The target is the FlgN protein from Pricia antarctica, possibly a single domain of it: METLTQRPPVIREIDRNALVIRLERNQKDLLQLKSQLNSYRCEPKTHMLFEYIENLKNGMERLRISNLEIIGGLRQQRKAISDLIERAKLQLLKFNQLKEGVADYLARCMNH

The starting binder is a nanobody: QVQLAESGGGLVQAGGSLRLSCAASGRLLSLSTLGWFRQAPGKERDFVAGIYILLNIIYYADSVKGRFTITRDNYKNTLYLQMDSLKPEDTAVYYCKGKLNSLFPTSKNDVWGQGTLVTVSS

Modelled complex:
Amino acid sequence: METLTQRPPVIREIDRNALVIRLERNQKDLLQLKSQLNSYRCEPKTHMLFEYIENLKNGMERLRISNLEIIGGLRQQRKAISDLIERAKLQLLKFNQLKEGVADYLARCMNH
Amino acid sequence: QVQLAESGGGLVQAGGSLRLSCAASGRLLSLSTLGWFRQAPGKERDFVAGIYILLNIIYYADSVKGRFTITRDNYKNTLYLQMDSLKPEDTAVYYCKGKLNSLFPTSKNDVWGQGTLVTVSS
Repeated sequence: METLTQRPPVIREIDRNALVIRLERNQKDLLQLKSQLNSYRCEPKTHMLFEYIENLKNGMERLRISNLEIIGGLRQQRKAISDLIERAKLQLLKFNQLKEGVADYLARCMNH
Repeated sequence: QVQLAESGGGLVQAGGSLRLSCAASGRLLSLSTLGWFRQAPGKERDFVAGIYILLNIIYYADSVKGRFTITRDNYKNTLYLQMDSLKPEDTAVYYCKGKLNSLFPTSKNDVWGQGTLVTVSS
């Protein structure tokens, strides 16, 4: 029986790999979301919608940069892995909010 | 399970102000979105204002832009709606609505408050 004072590295490795896969998928999905926002049909018609799409685009860029940083951290070094795992989980939640915001914007764009 | 409780409704004269509160029973960071809807007598429930909590993106219906303001207090786990320059057409029951964060969004996680009545008289 392995020592009870140390968790097996395989469990932590699996968690890290699963998060990396999800973060990499989200990085690809960001390109699709950008294309949807840049659609000619979805030009903002009001000041509120203009601010909304600009905030979404700024959020996308912040997520794009931080997503690469977290992926790099998870792959490069294994120190402080619990902090990186928590940052990765938070990143996945932020991406879900971005997707919902884009969907809400597009719905308003089509119904204006 | 998060519960939402609205307060701050009441009777106010046109041109006046009210501040609504939506207190969450848990941390605001456990929510994806939090916002306000309203339902006037004989009308459908309409979106008023909301926030994407982690991204801190605030958005308003066109009908309230410039008059209503969302703020939040993460320490008190409360969202506020400051309503200024109130008009009789703002009369409605105001509901707070939140959506729970989920890494696995396979179920609907909407949470609604009970509502608070705002009456704006001329």

The site is largely helical. The binder's CDR2 lies against the target's Leu90 to Asp104 stretch and reaches target Tyr52, Asn55 and Leu56, while CDR1 meets target Gln97 and CDR3 meets target Leu92, Leu93 and Glu100. Numbering runs sequentially along each chain, without an antibody scheme. All structures and binding outcomes here are computed, not measured. Each candidate is compared with the baseline, the best design so far.

What do L54I and Y59F do together? In the binder's CDR2, Leu54 rests against target Leu90, Leu93, Lys94 and Gln97, and Tyr59 against target Tyr52. The candidate is a poorer predicted binder and cannot be placed reliably. Altered branching or the missing hydroxyl could be responsible.

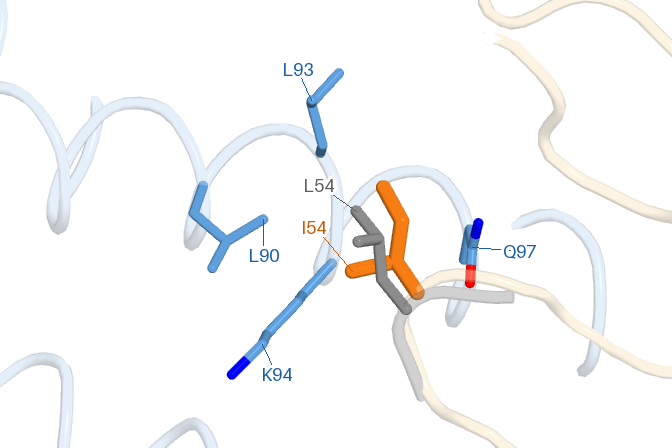
L54I is shown with target Leu90, Leu93, Lys94 and Gln97, with the old side chain gray, the new one orange and target residues blue. Each close-up shows one of several predicted models, with close polar atoms joined by dashes; a bond that most other predictions lack is treated as absent in the text.

How does Y52F fare alongside K108G? Binder Tyr52, in CDR2, lies against target Gln97, Glu100 and Gly101 and hydrogen-bonds to Asp104; binder Lys108, in CDR3, has no lasting contact. The candidate is predicted to bind much more tightly and becomes the baseline. Phe52 gives up the hydrogen bond, keeps the other contacts and adds target Tyr52. Binder Leu55 also reaches target Leu63, and binder Leu103 target Lys89. A plain ring may fit better here, though Gly108, still away from the target, could contribute.

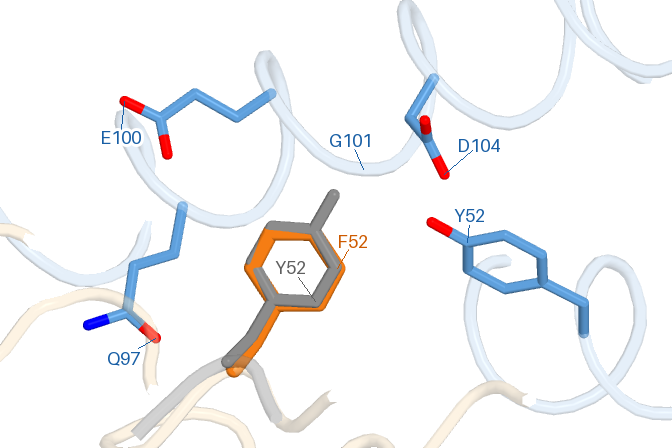
Y52F is shown with target Tyr52, Gln97, Glu100, Gly101 and Asp104.

What happens with S32P? Binder Ser32, in CDR1, touches target Gln97 and shares a backbone hydrogen bond with it. The predicted effect is strongly negative, and no dependable complex emerges. Proline lacks a backbone NH and restricts the loop, either of which might disrupt that bond.

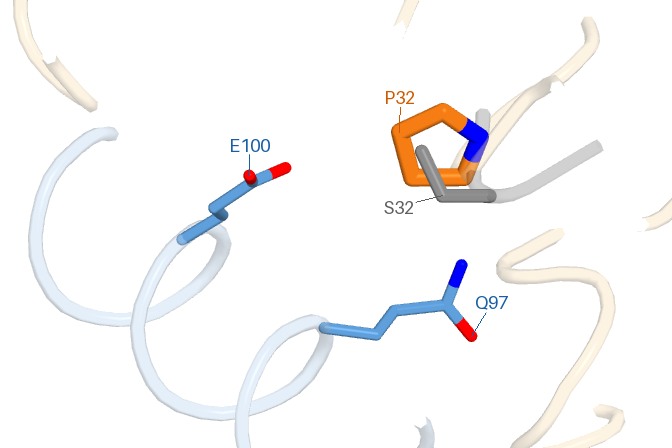
S32P is shown with target Gln97 and Glu100.

What about I57E? Binder Ile57, in CDR2, sits against target Tyr52, Asn55 and Leu56. This candidate is a much poorer predicted binder, with no trustworthy placement. A carboxylate is probably costly to bury against an aromatic ring and a leucine.

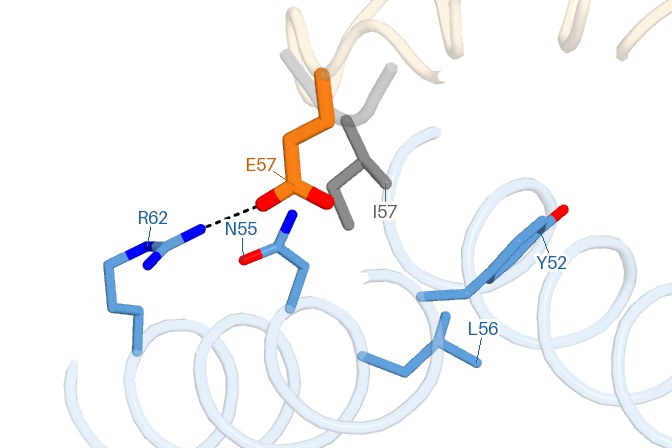
I57E is shown with target Tyr52, Asn55, Leu56 and Arg62.

How does F52I compare? Binder Phe52 spans target Tyr52, Gln97, Glu100 and Gly101. The candidate is predicted to bind more weakly. Ile52 reaches only Gln97, the backbone hydrogen bonds from binder Ser32 and Leu55 to that residue disappear, and binder Lys99 touches target Glu100 without its former salt bridge. The broad ring seems to help seat the neighboring contacts.

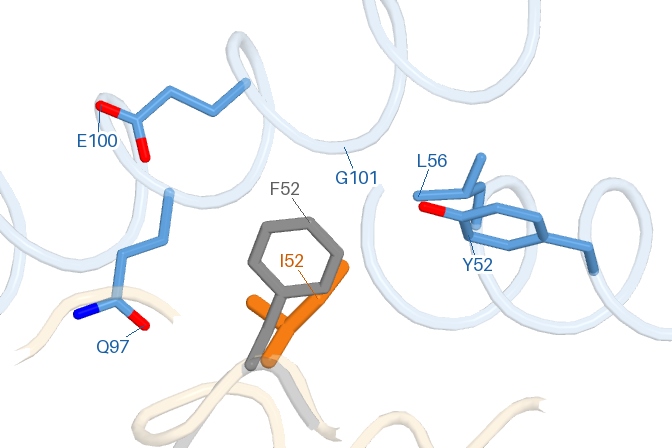
F52I is shown with target Tyr52, Leu56, Gln97, Glu100 and Gly101.

What comes of pairing L55Q with S102Y? Binder Leu55, in CDR2, contacts target Leu63, Lys94, Gln97 and Leu98, with a backbone hydrogen bond to Gln97. Binder Ser102, in CDR3, only grazes target Leu93 and Asn96. The predicted effect is strongly negative, and the binding position becomes uncertain. Either a polar amide among leucines or a bulky ring at the edge could explain this.

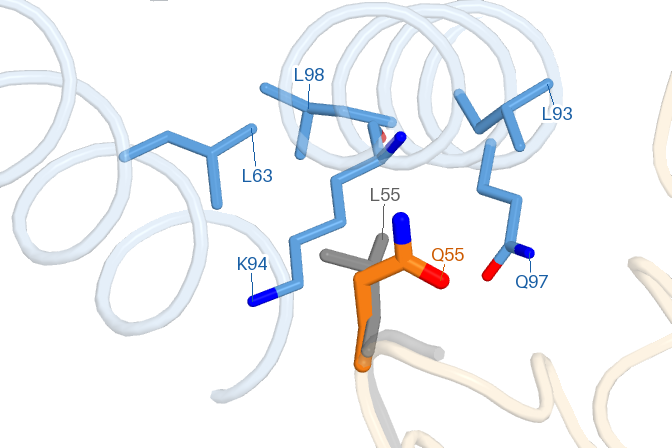
L55Q, laid onto the baseline's pose, is shown with target Leu63, Leu93, Lys94, Gln97 and Leu98.

And L55Q alone, with the same contacts of binder Leu55 at stake? The candidate is predicted to bind much more weakly, again without a reliable placement. This replacement is therefore enough by itself, probably because the surface formed by target Leu98 and the hydrocarbon stem of Lys94 prefers a nonpolar partner.

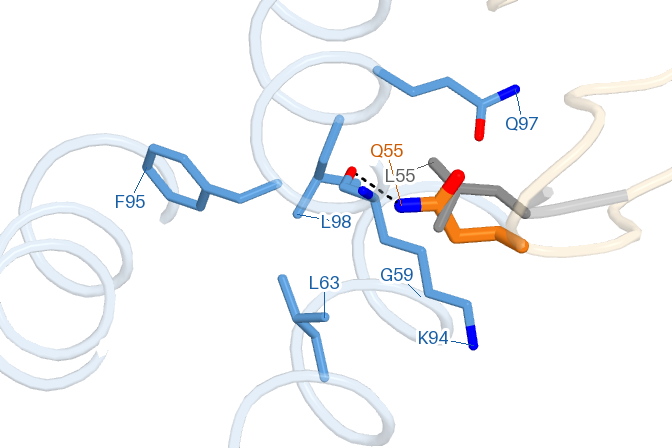
L55Q is shown with target Leu63, Lys94, Gln97 and Leu98.

Where do F52Y and I57N lead? Binder Phe52 and Ile57 both touch target Tyr52, the former also covering Gln97, Glu100 and Gly101, the latter Asn55 and Leu56. The result is a much poorer predicted binder. The restored tyrosine hydrogen-bonds to target Tyr52, but Asn57 merely brushes target Asn55 and Arg62, and binder Lys99 loses its salt bridge. New polar bonding apparently fails to offset lost nonpolar contact, though neither replacement is isolated.

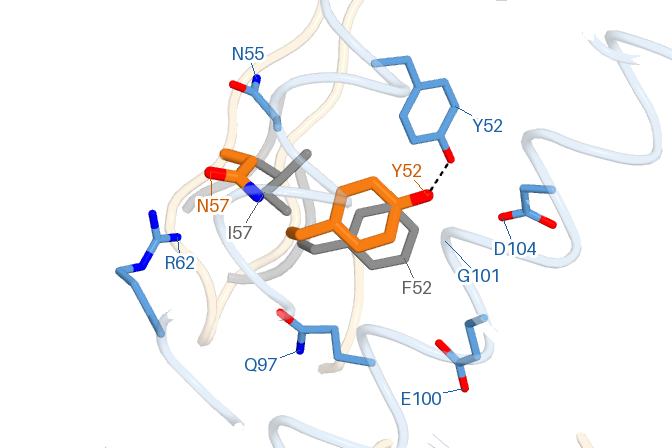
F52Y and I57N are shown with target Tyr52, Asn55, Arg62, Gln97, Glu100, Gly101 and Asp104.

What does L31G do? Binder Leu31, in CDR1, has only a glancing contact with target Gln97. The predicted effect is strongly negative, and the complex is poorly defined. The contacts do not explain this; leucine may support the loop's shape, which glycine would loosen.

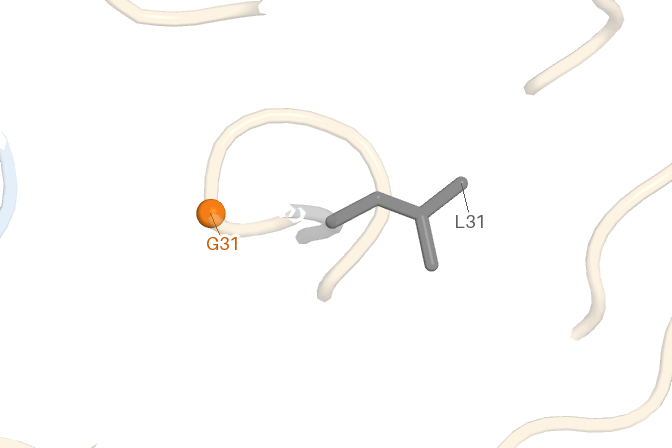
L31G is shown with no target residue near enough to draw.

How does L55V fare? Binder Leu55 lies against target Leu63, Lys94, Gln97 and Leu98. The candidate is a better predicted binder and becomes the baseline. Val55 keeps Lys94, Leu98 and the backbone hydrogen bond to Gln97, while no longer reaching Leu63. Unlike glutamine it remains nonpolar, and its compact shape may settle more easily against the helix.

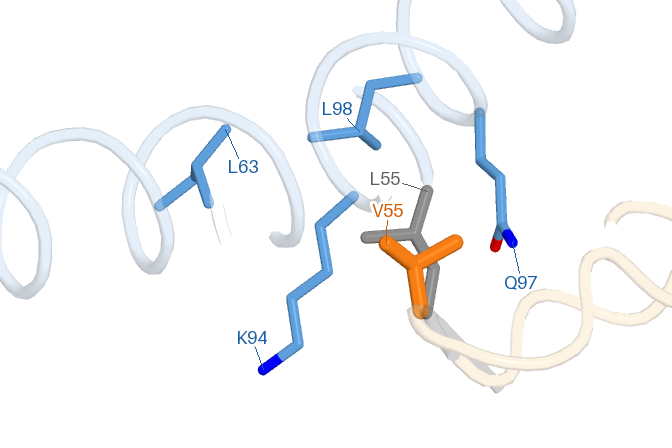
L55V is shown with target Leu63, Lys94, Gln97 and Leu98.

What follows from S32E with T33V? In CDR1, binder Ser32 bonds through its backbone to target Gln97, and binder Thr33 skims target Glu100. The candidate is predicted to bind more weakly. Glu32 preserves the bond but brings a negative charge close to Glu100, while Val33 stays marginal. Repulsion is a plausible cause, although a cost from valine cannot be excluded.

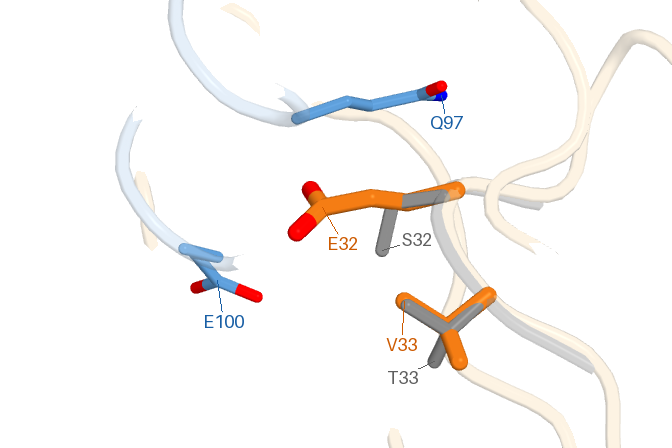
S32E and T33V are shown with target Gln97 and Glu100.

What is the effect of N101Q? Binder Asn101, in CDR3, touches target Leu93 and hydrogen-bonds to Gln97. Predicted binding is about the same, so the baseline stays. Gln101 meets both residues only lightly, which suggests that this hydrogen bond is dispensable.

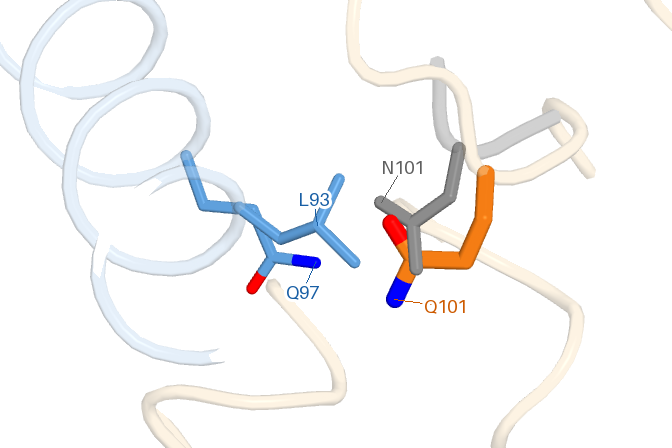
N101Q is shown with target Leu93 and Gln97.

How do F52H and I57N work together? Binder Phe52 and Ile57 share target Tyr52, with the ring extending to Gly101 and the isoleucine to Leu56. This candidate is a much poorer predicted binder and finds no convincing position. Both replacements add polarity to what looks like a shared nonpolar patch, so either may be at fault.

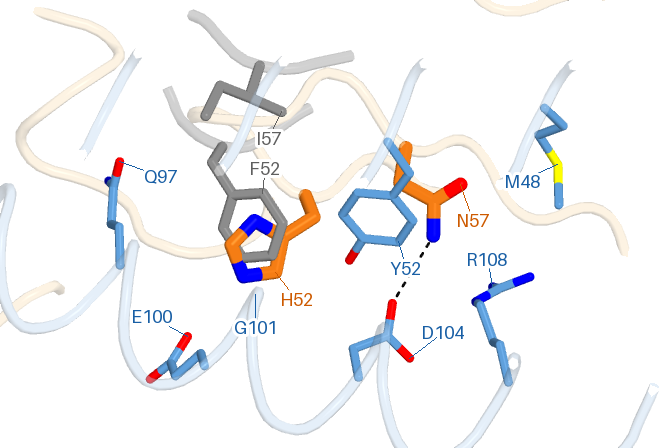
F52H and I57N are shown with target Met48, Tyr52, Gln97, Glu100, Gly101, Asp104 and Arg108.

What about V55L with Y59V? Binder Val55 contacts target Lys94 and Leu98, and binder Tyr59 now lies against target Tyr52 and Arg108. The candidate is predicted to bind much more weakly. Leu55 regains its earlier contacts, while Val59 keeps Tyr52 but trades Arg108 for Met48. Binder Phe47, Phe52 and Ile57 lose target Arg108, Gln97 and Tyr52, respectively. Returning to leucine undoes an earlier gain, and removing the ring probably adds to the cost by shifting the interface.

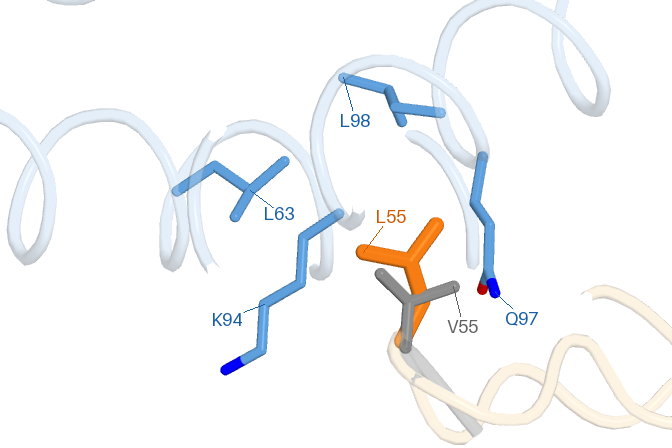
V55L is shown with target Leu63, Lys94, Gln97 and Leu98.

What happens when S32L joins S102A? Binder Ser32 holds target Gln97, while binder Ser102 sits at the fringe of target Leu93 and Asn96. The predicted effect is strongly negative, with no credible binding arrangement. Leucine might crowd Gln97, but the longer glutamate kept its contacts there, so size alone is an incomplete explanation, and Ala102 may matter too.

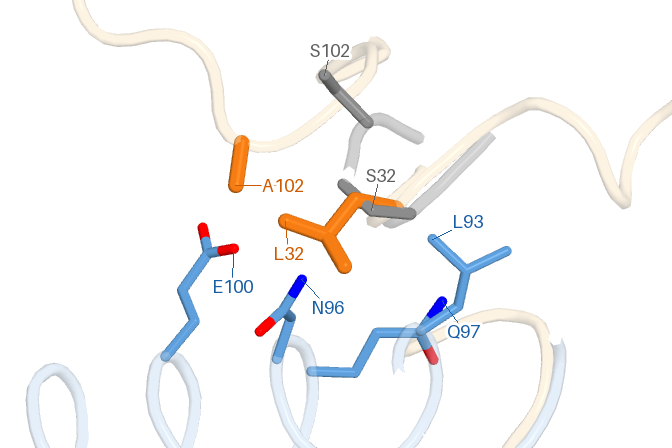
S32L and S102A, laid onto the baseline's pose, are shown with target Leu93, Asn96, Gln97 and Glu100.

How do N101L and L103V compare? In CDR3, binder Asn101 contacts target Leu93 and Gln97, and binder Leu103 covers target Leu92 and Leu93. The candidate is a poorer predicted binder. Leu101 retains Leu93 without the hydrogen bond, and Val103 leaves both leucines, forming a backbone hydrogen bond with target Asn96 instead. Since Gln101 also lacked the bond at no clear cost, the shorter reach of Val103 is the likelier, though unproven, cause.

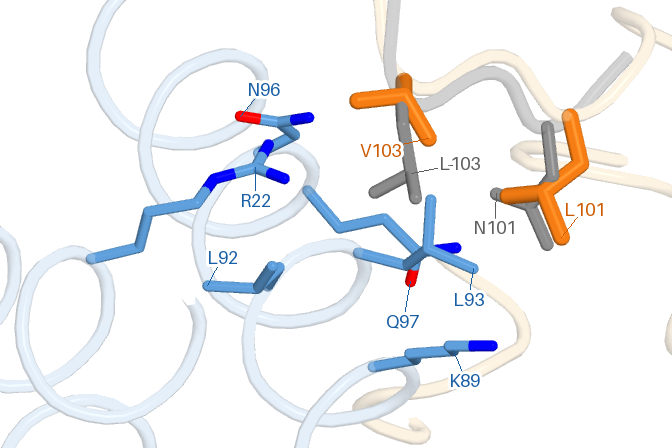
N101L and L103V are shown with target Lys89, Leu92, Leu93, Asn96 and Gln97.

What does N101Q do alongside D110P? Binder Asn101 meets target Leu93 and Gln97, whereas binder Asp110, also in CDR3, makes no consistent contact. The predicted effect is neutral, and neither replacement is kept. Gln101 rests on Leu93 and Pro110 stays off the target, so both positions appear to allow some variation.

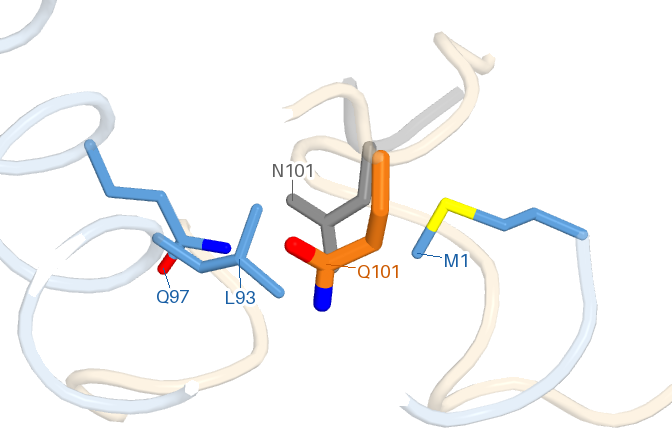
N101Q is shown with target Met1, Leu93 and Gln97.

What comes of F52V with Y59A? Binder Phe52 and Tyr59 both touch target Tyr52, and between them also reach Gln97, Glu100, Gly101 and Arg108. The candidate is predicted to bind much more weakly and cannot be positioned with any certainty. Removing both rings likely leaves too little surface against the target.

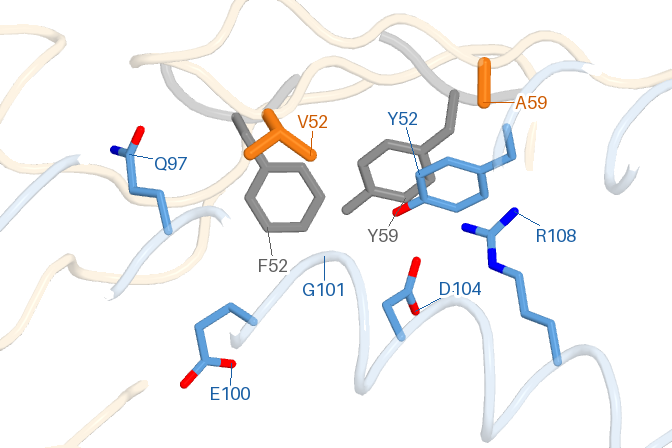
F52V and Y59A are shown with target Tyr52, Gln97, Glu100, Gly101, Asp104 and Arg108.

How does S107P fare? Binder Ser107, in CDR3, has no persistent target contact. Predicted binding is essentially unchanged, and the baseline stands. Pro107 also stays clear of the target, and the loop presumably accommodates its rigidity.

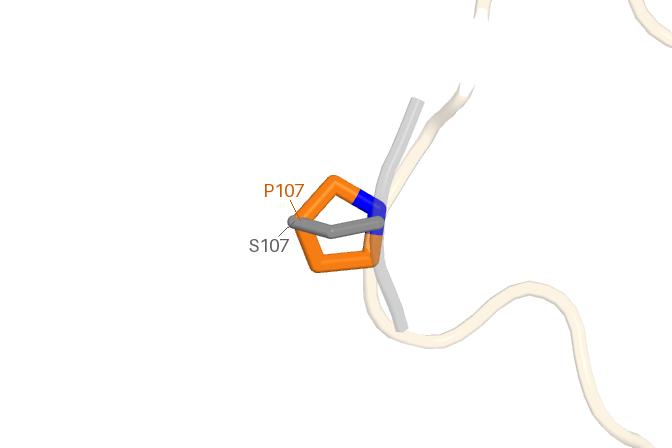
S107P is shown with no target residue near enough to draw.

The best design overall carries Y52F, L55V and K108G. It is a much better predicted binder than the start, with a confidently modelled interface, and its sequence is: QVQLAESGGGLVQAGGSLRLSCAASGRLLSLSTLGWFRQAPGKERDFVAGIFILVNIIYYADSVKGRFTITRDNYKNTLYLQMDSLKPEDTAVYYCKGKLNSLFPTSGNDVWGQGTLVTVSS

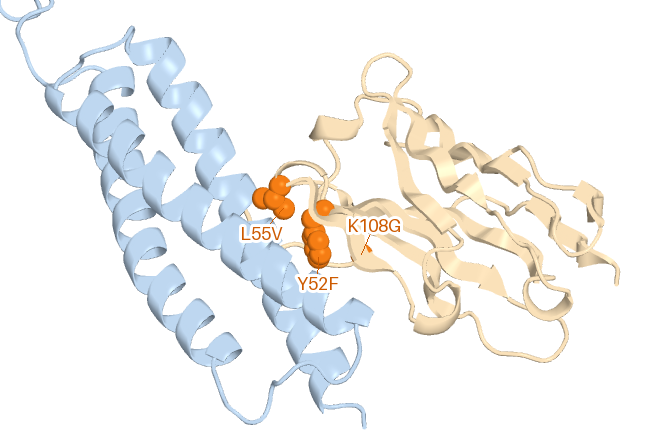
The final complex is shown with the target pale blue, the binder pale orange and the side chains that differ from the start as orange spheres.

For this target, the predictions favor a largely nonpolar CDR2. That means phenylalanine at binder position 52, spanning target Tyr52 and Gly101, a compact valine at 55 against target Lys94 and Leu98, and isoleucine at 57 beside target Tyr52 and Leu56. Paired replacements support, less directly, keeping binder Leu54, Tyr59 and Leu103, which covers target Leu92 and Leu93.

The favored polar contacts are backbone hydrogen bonds from binder Ser32, Leu54 and Val55 to target Gln97, and the salt bridge from binder Lys99 to target Glu100. Binder positions 101, 107 and 110 tolerate some change without predicted gain. The predictions argue against polar or charged side chains at binder positions 55 and 57, loss of the ring at 52, glycine at 31, proline at 32 and, more tentatively, a negative charge near target Glu100.